The starting design is a nanobody that lays its CDR3 alongside a strand of Dirigent protein 22, from Magnoliopsida, pairing backbone to backbone.

Target: MIQKAVSNSSTSFGSITMTDNALTSDVPVNSTVVGQSQGFYAGAAQRELGFLMAMNFAFKTGKYNGSTITILGRNTVFSKVREMTVVGGSGIFRLARGYVEARTKWFDPKTGDATVEYNCYVLHY

Starting nanobody: EVQLVESGGGLVQPGGSLRLSCAASGRTISDFDMAWYRQAPGKGRELVAGIDVRGRTNYADSVKGRFTISRDNAKNTLYLQMNSLRPEDTAVYYCAARDVLHIGGVYIRLLGYDYWGQGTLVTVSS

Folding the sequences together gives this model.
Amino acid sequence: MIQKAVSNSSTSFGSITMTDNALTSDVPVNSTVVGQSQGFYAGAAQRELGFLMAMNFAFKTGKYNGSTITILGRNTVFSKVREMTVVGGSGIFRLARGYVEARTKWFDPKTGDATVEYNCYVLHY
Amino acid sequence: EVQLVESGGGLVQPGGSLRLSCAASGRTISDFDMAWYRQAPGKGRELVAGIDVRGRTNYADSVKGRFTISRDNAKNTLYLQMNSLRPEDTAVYYCAARDVLHIGGVYIRLLGYDYWGQGTLVTVSS
Repeated sequence: MIQKAVSNSSTSFGSITMTDNALTSDVPVNSTVVGQSQGFYAGAAQRELGFLMAMNFAFKTGKYNGSTITILGRNTVFSKVREMTVVGGSGIFRLARGYVEARTKWFDPKTGDATVEYNCYVLHY
Repeated sequence: EVQLVESGGGLVQPGGSLRLSCAASGRTISDFDMAWYRQAPGKGRELVAGIDVRGRTNYADSVKGRFTISRDNAKNTLYLQMNSLRPEDTAVYYCAARDVLHIGGVYIRLLGYDYWGQGTLVTVSS
């Protein structure tokens, strides 16, 4: 579960939560794992709810197997669409740039489980 | 490889309607973001409307409320319904597609469109 900073619980300022979430082939959690989303989010604003998110999408299947996309950005979790930057990657995504749009499809406040759709738009040369 | 062929262009009076079709072959359009672009004489191509793999649409401000993009995956065809046509809508209309790879809730596409049709001319004049 996401752990909020106790020093300022209304904004979570100063908190850091590490994440390691499965990317699955379907919405049910027991679906085939096809990659991992690994990184953290940190409460980065003192007077509002604003997170710094840093994450790698590490792919286990398909033509991108063994490659990663790295994103970094500000995540305003109450926004319908959150835009962050693709700052790079590895393997087939070496030197990648671009942006990603994140949309929460569902969230369970009891467990902290969430399904987020990520749309990556990758610039290449 | 996907091939795109537009049809349905023609001459129409201001205030009229026209429906453009873009037939795809080679691969299913369900794996693509799709778009309509247009190019008026002496001008660059401009985006008219887009539809992503999830069915979300976007429109140029100049056509909002008048044009509707849609797709029929069973017929492998993209459509543009154009209503309340104006002389400034006169252009060659192009169908465009780009691959989208879906991995575990992550949808990846390269910026820009890779596949283009030959275009269909729409002329709006009285």

Numbering is sequential along each chain, with no antibody scheme. Nothing here is measured: the complexes are predicted, and effects on binding are computed from their interfaces.

Binder residues 105, 107, 109 and 111 make backbone hydrogen bonds along the target's Tyr118, Cys120 and Val122. The binder's Ile103, Val106 and Ile108 cover a hydrophobic patch around target Phe59, while Arg54 and Arg56 of CDR2 form salt bridges with target Glu117. Each round is compared with the reference, the best design so far.

Round 1 makes the changes Y107R and L111Y, and predicted affinity decreases sharply. Tyr107 originally rests against target Glu117 and Asn119, and Leu111 against target Tyr121, Val122 and Leu123. The variant cannot be placed reliably, and either change could be responsible.

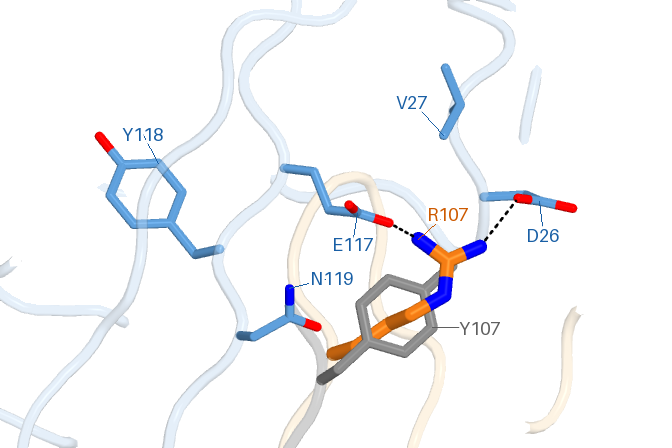
Y107R near target Glu117, Tyr118 and Asn119, with the old side chain gray, the new one orange and target residues blue. These views use one predicted model apiece and draw its polar contacts as dashes; the discussion ignores those that don't recur across predictions.

With R109Y in round 2, computed binding goes far down. Arg109 hydrogen-bonds to target Asn119 and lies against target Tyr121. A rigid ring may not reproduce that fit, though the new complex is too uncertain to tell.

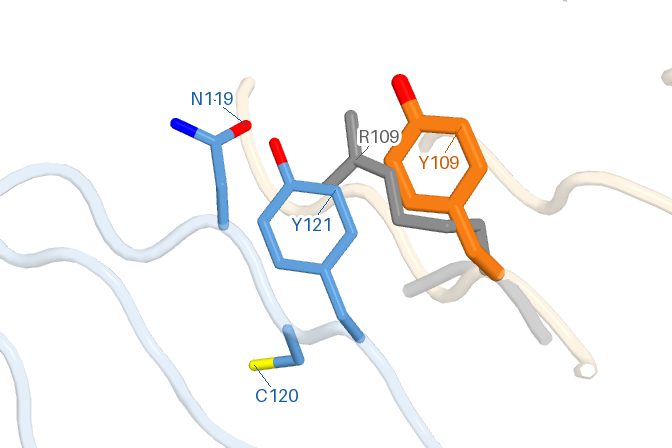
R109Y beside target Asn119, Cys120 and Tyr121.

Round 3 combines Y107H with L111F and ranks far worse. Both original residues belong to the paired strand, and no dependable arrangement emerges without them. The two effects cannot be separated here.

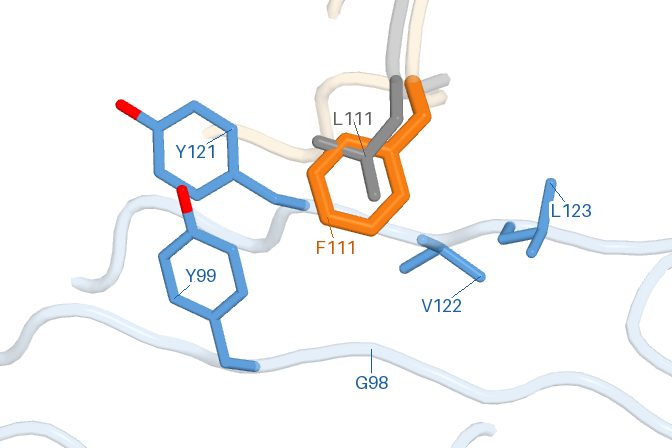
L111F with target Tyr99, Tyr121, Val122 and Leu123.

In round 4, I108T and L111H greatly reduce predicted binding. Ile108 sits among the target's Phe59, Tyr64, Ile69 and Phe93, and Leu111 also has largely nonpolar neighbours. Polar replacements plausibly suit these sites poorly, but there is no trustworthy model to check.

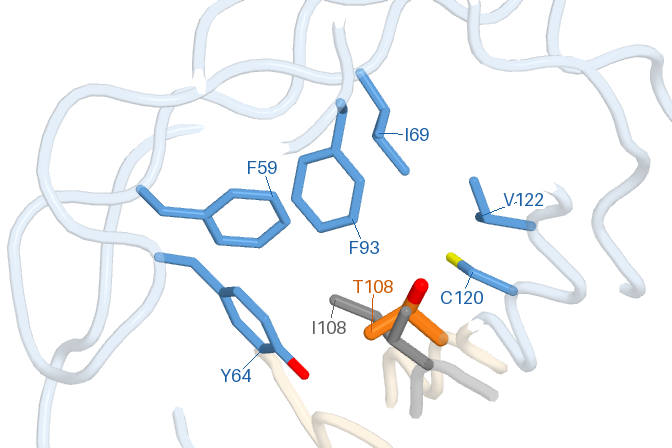
I108T among target Phe59, Tyr64, Ile69 and Phe93.

Round 5 brings L101P and G105L, and predicted affinity decreases steeply. In the reference, Leu101 touches target Lys63 and Tyr64, and Gly105 pairs with target Tyr118. Proline could distort the loop, or replacing glycine could restrict it; the variant's position is unresolved.

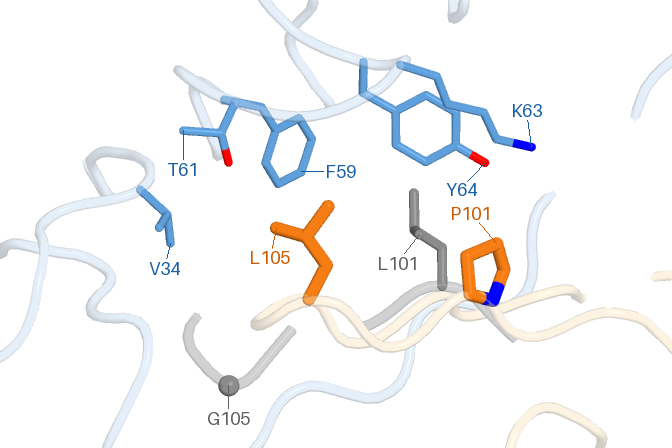
G105L and L101P laid onto the earlier design's pose, with target Val34, Phe59, Lys63 and Tyr64.

I103N, in round 6, ranks far worse. Ile103 covers target Val34, Phe59 and Tyr64, whereas Asn103 touches target Leu23 and hydrogen-bonds to the backbone of target Ala22. Binder Ile108 also loses target Tyr64 and Ile69. The new contacts, including a salt bridge from binder Asp99 to target Lys63, apparently cannot repay the lost hydrophobic packing.

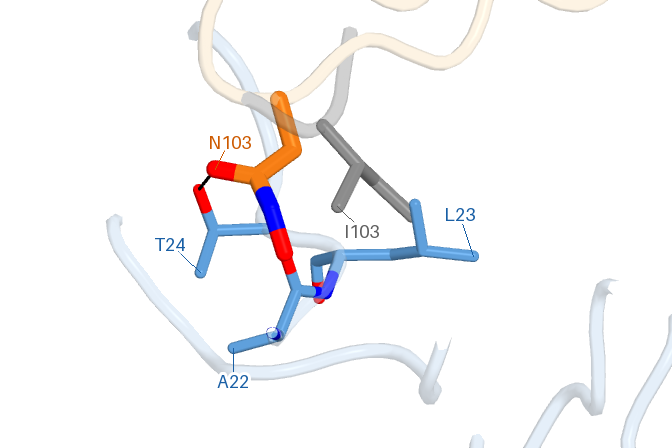
I103N by target Ala22, Leu23 and Thr24, with the old binder laid onto the new pose.

Round 7 tries Y107F, and predicted binding is essentially unchanged. Phe107 keeps the backbone bonds and the contacts with target Glu117 and Asn119, so the hydroxyl looks dispensable. The starting design remains the reference.

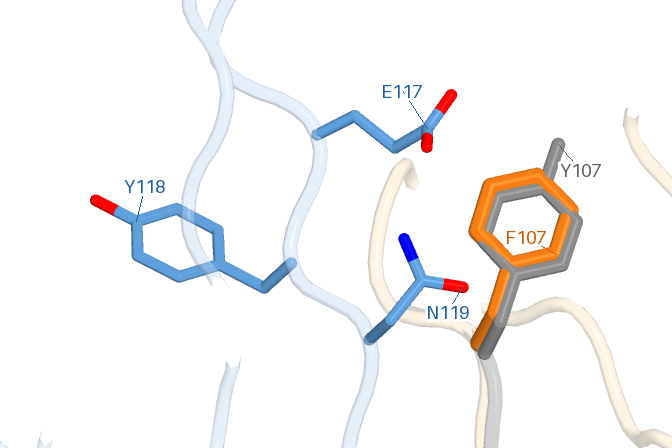
Y107F alongside target Glu117, Tyr118 and Asn119.

After L101R and G104S in round 8, computed binding goes down sharply. Arginine replaces a leucine beside target Lys63, where it might be repelled. Gly104 only grazes the target but may let the loop turn. Without a reliable structure, both ideas remain guesses.

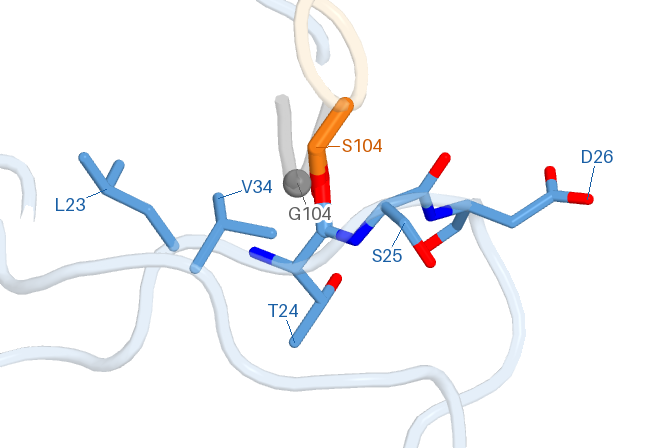
G104S near target Leu23, Thr24 and Val34.

Round 9 pairs I103F with G105L, and predicted affinity increases. Phe103 gives up target Val34 but keeps Phe59 and Tyr64, natural partners for a ring. Leu105 retains the backbone bond to target Tyr118 and adds packing against target Val116 and Glu117. Either could supply the gain, and both are carried forward. In hindsight, proline becomes the likelier culprit in round 5.

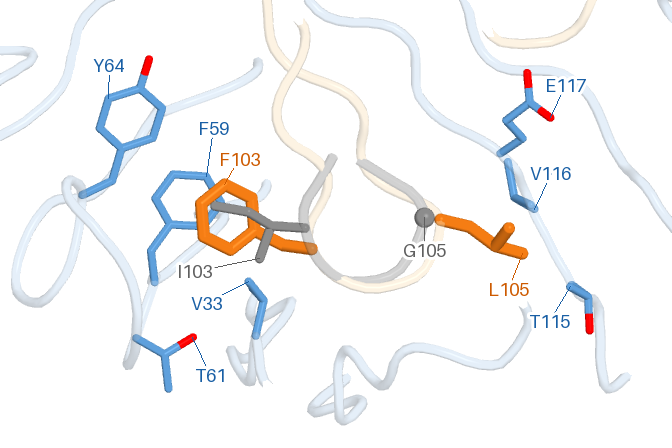
I103F and G105L with target Phe59, Tyr64, Val116 and Glu117.

L101I leaves predicted binding about the same in round 10. Isoleucine meets target Lys63 and Tyr64 as leucine does, in keeping with their similar size and chemistry. The reference keeps leucine.

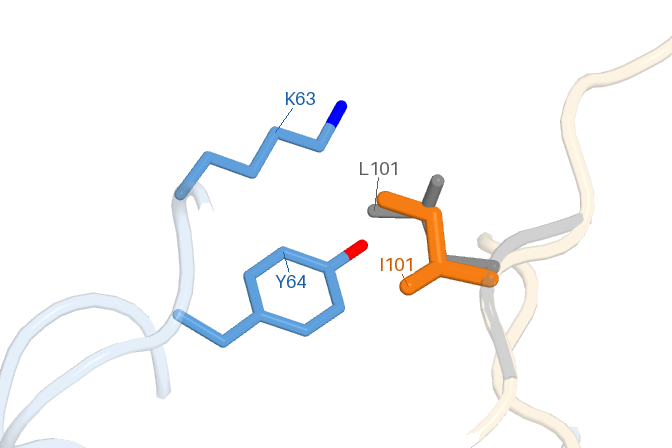
L101I next to target Lys63 and Tyr64.

In round 11, R56Q reduces predicted binding. Arg56 forms a salt bridge with target Glu117, despite the target's nearby Arg103 and Lys105, while Gln56 finds no lasting partner. Several CDR3 contacts slip too. The bridge seems worth more than relief from the neighbouring positive charges.

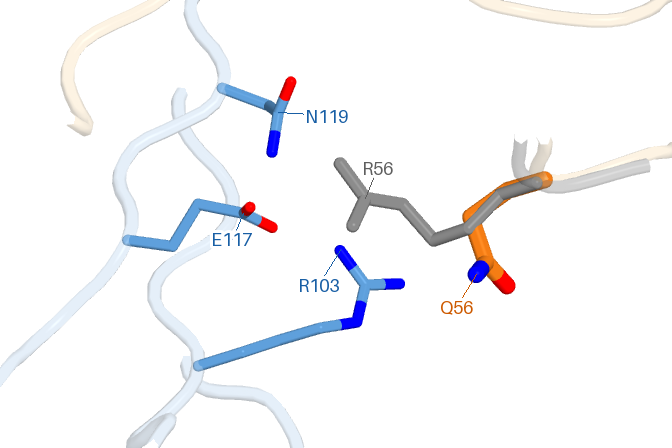
R56Q with target Arg103, Glu117 and Asn119.

Round 12 introduces H102V, and computed binding goes up. His102 merely brushes target Ser25, and Val102 has no persistent contact, so the effect is probably indirect, through loop shape. Next door, binder Leu101 leaves target Lys63 and gains target Phe93 and Tyr125, more hydrophobic company. Val102 joins the reference.

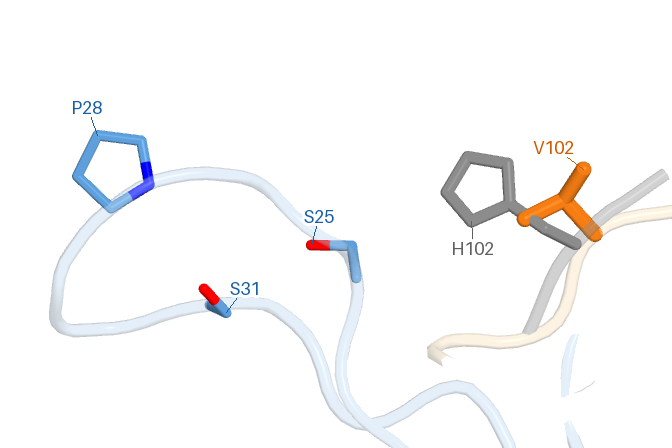
H102V with target Ser25, Pro28 and Ser31.

V106I ranks about level in round 13 and is not kept. Both side chains reach target Leu23, Phe57 and Tyr118, though isoleucine loses target Phe59. The extra carbon appears tolerated without adding anything.

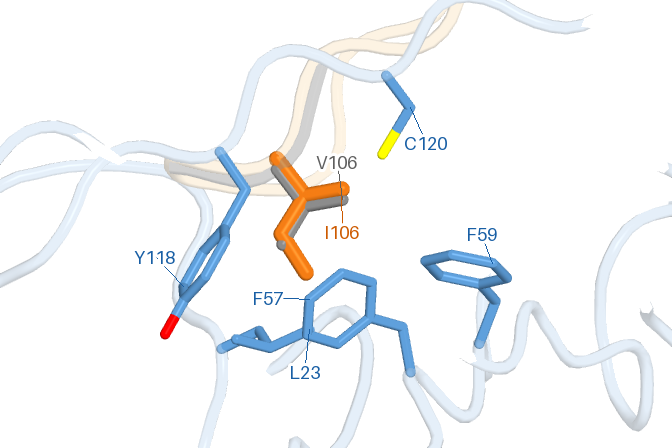
V106I among target Leu23, Phe57, Phe59 and Tyr118.

With R54E in round 14, predicted affinity decreases greatly. The salt bridge to target Glu117 gives way to two negative charges close together, and several CDR3 contacts disappear. As in round 11, Glu117 seems to matter more to CDR2 than the target's nearby positive charges do.

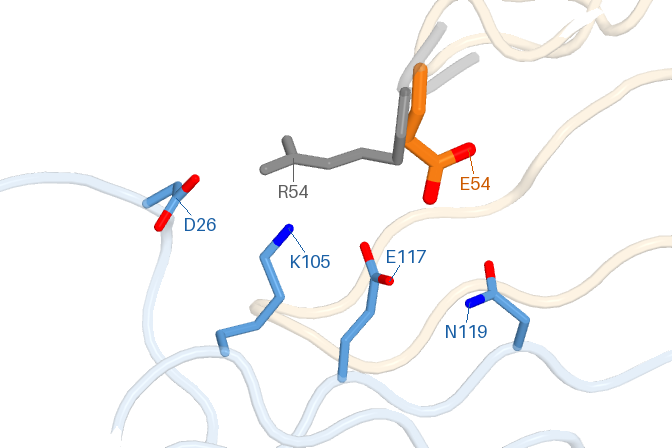
R54E near target Lys105, Glu117 and Asn119.

Round 15 repeats L101I on the current reference, and computed binding holds steady. The target partners are now Tyr64, Phe93 and Tyr125, and isoleucine keeps them all. Branching seems unimportant in either setting, and leucine stays.

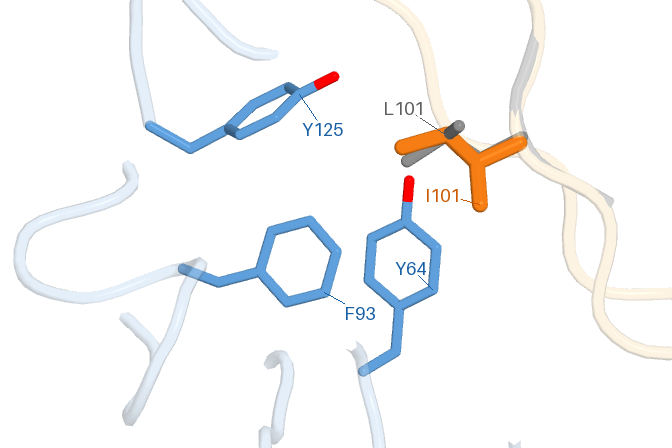
L101I beside target Tyr64, Phe93 and Tyr125.

G104A and L105F together rank far worse in round 16. Where glycine hardly meets the target, Ala104 makes a backbone bond to target Thr24 and touches Asp26. Phe105 trades target Val116 for target Val27, Lys105 and Thr115. Meanwhile binder Leu101 loses target Phe93 and Tyr125, suggesting that added bulk at one or both positions shifts the loop at a cost elsewhere.

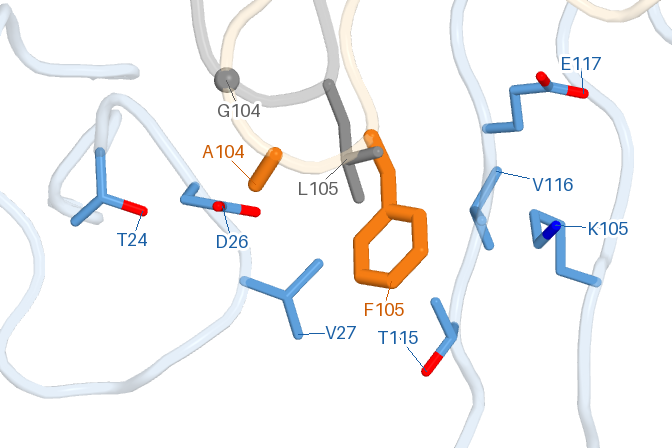
L105F and G104A with target Thr24, Asp26, Val27, Lys105, Thr115 and Val116.

In round 17, D99R improves predicted binding and is carried forward. Neither side chain holds a steady contact with the target, and binder Leu111 actually loses packing against target Tyr121 and Val122. The contacts do not explain this gain.

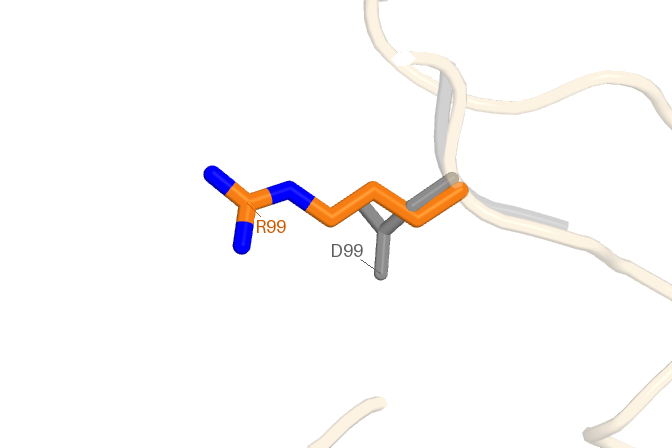
D99R, with no target residue close enough to be drawn.

Round 18 combines Y107H and R109V, with predicted binding about unchanged. The backbone bonds survive, but His107 loses the packing against target Glu117 and Asn119, and Val109 keeps target Tyr121 while losing Asn119. Binder Arg54 may compensate, gaining hydrogen bonds to target Asn119 and the Tyr118 backbone. Tolerance of histidine casts suspicion on L111F in round 3, though the background differs. The reference stands.

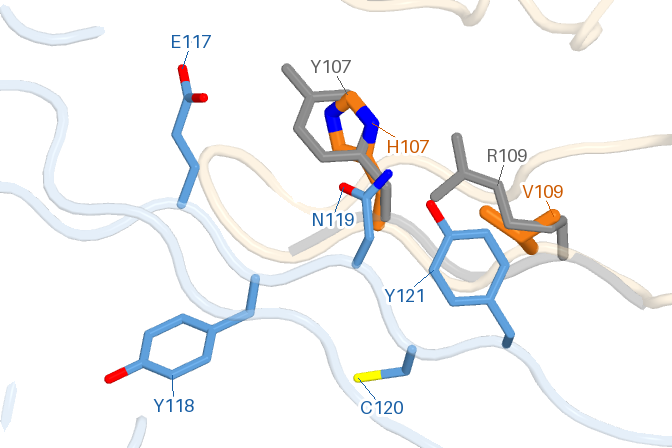
R109V and Y107H along target residues Glu117 to Tyr121.

The best design overall carries D99R, H102V, I103F and G105L. It ranks far better than the start, and its interface is predicted with confidence.

Its sequence: EVQLVESGGGLVQPGGSLRLSCAASGRTISDFDMAWYRQAPGKGRELVAGIDVRGRTNYADSVKGRFTISRDNAKNTLYLQMNSLRPEDTAVYYCAARRVLVFGLVYIRLLGYDYWGQGTLVTVSS

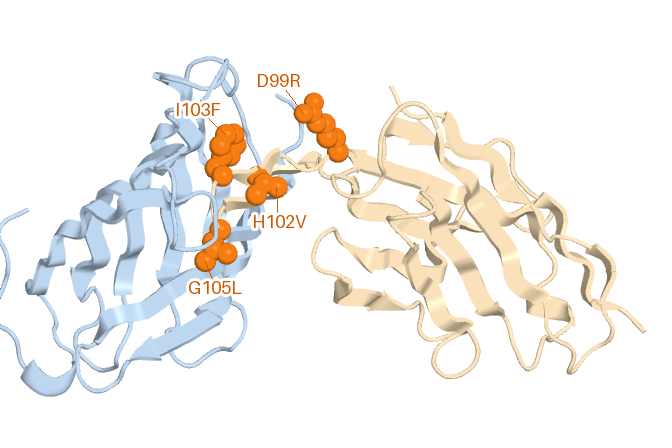
The whole final complex, with the target pale blue, the binder pale orange and the side chains that differ from the start as orange spheres.

Against this target, the predictions favor a CDR3 that pairs its backbone with the target's Tyr118, Cys120 and Val122 and covers the adjoining aromatic surface with hydrophobic side chains. On the binder, that means leucine or isoleucine at 101, valine or isoleucine at 106, isoleucine at 108, and Phe103 together with Leu105. Position 107 accepts tyrosine or phenylalanine with Arg109, or histidine with Val109. The predictions also favor keeping binder Arg54 and Arg56 by target Glu117, and they prefer Arg99 and Val102 although neither steadily touches the target.

The clearest things to avoid in the binder are a polar residue like asparagine at 103, a negative charge at 54, loss of arginine at 56 and tyrosine at 109. Gly104 and Leu111 are safest left alone, and proline or arginine at 101 and threonine at 108 are suspect, though that evidence comes only from paired changes.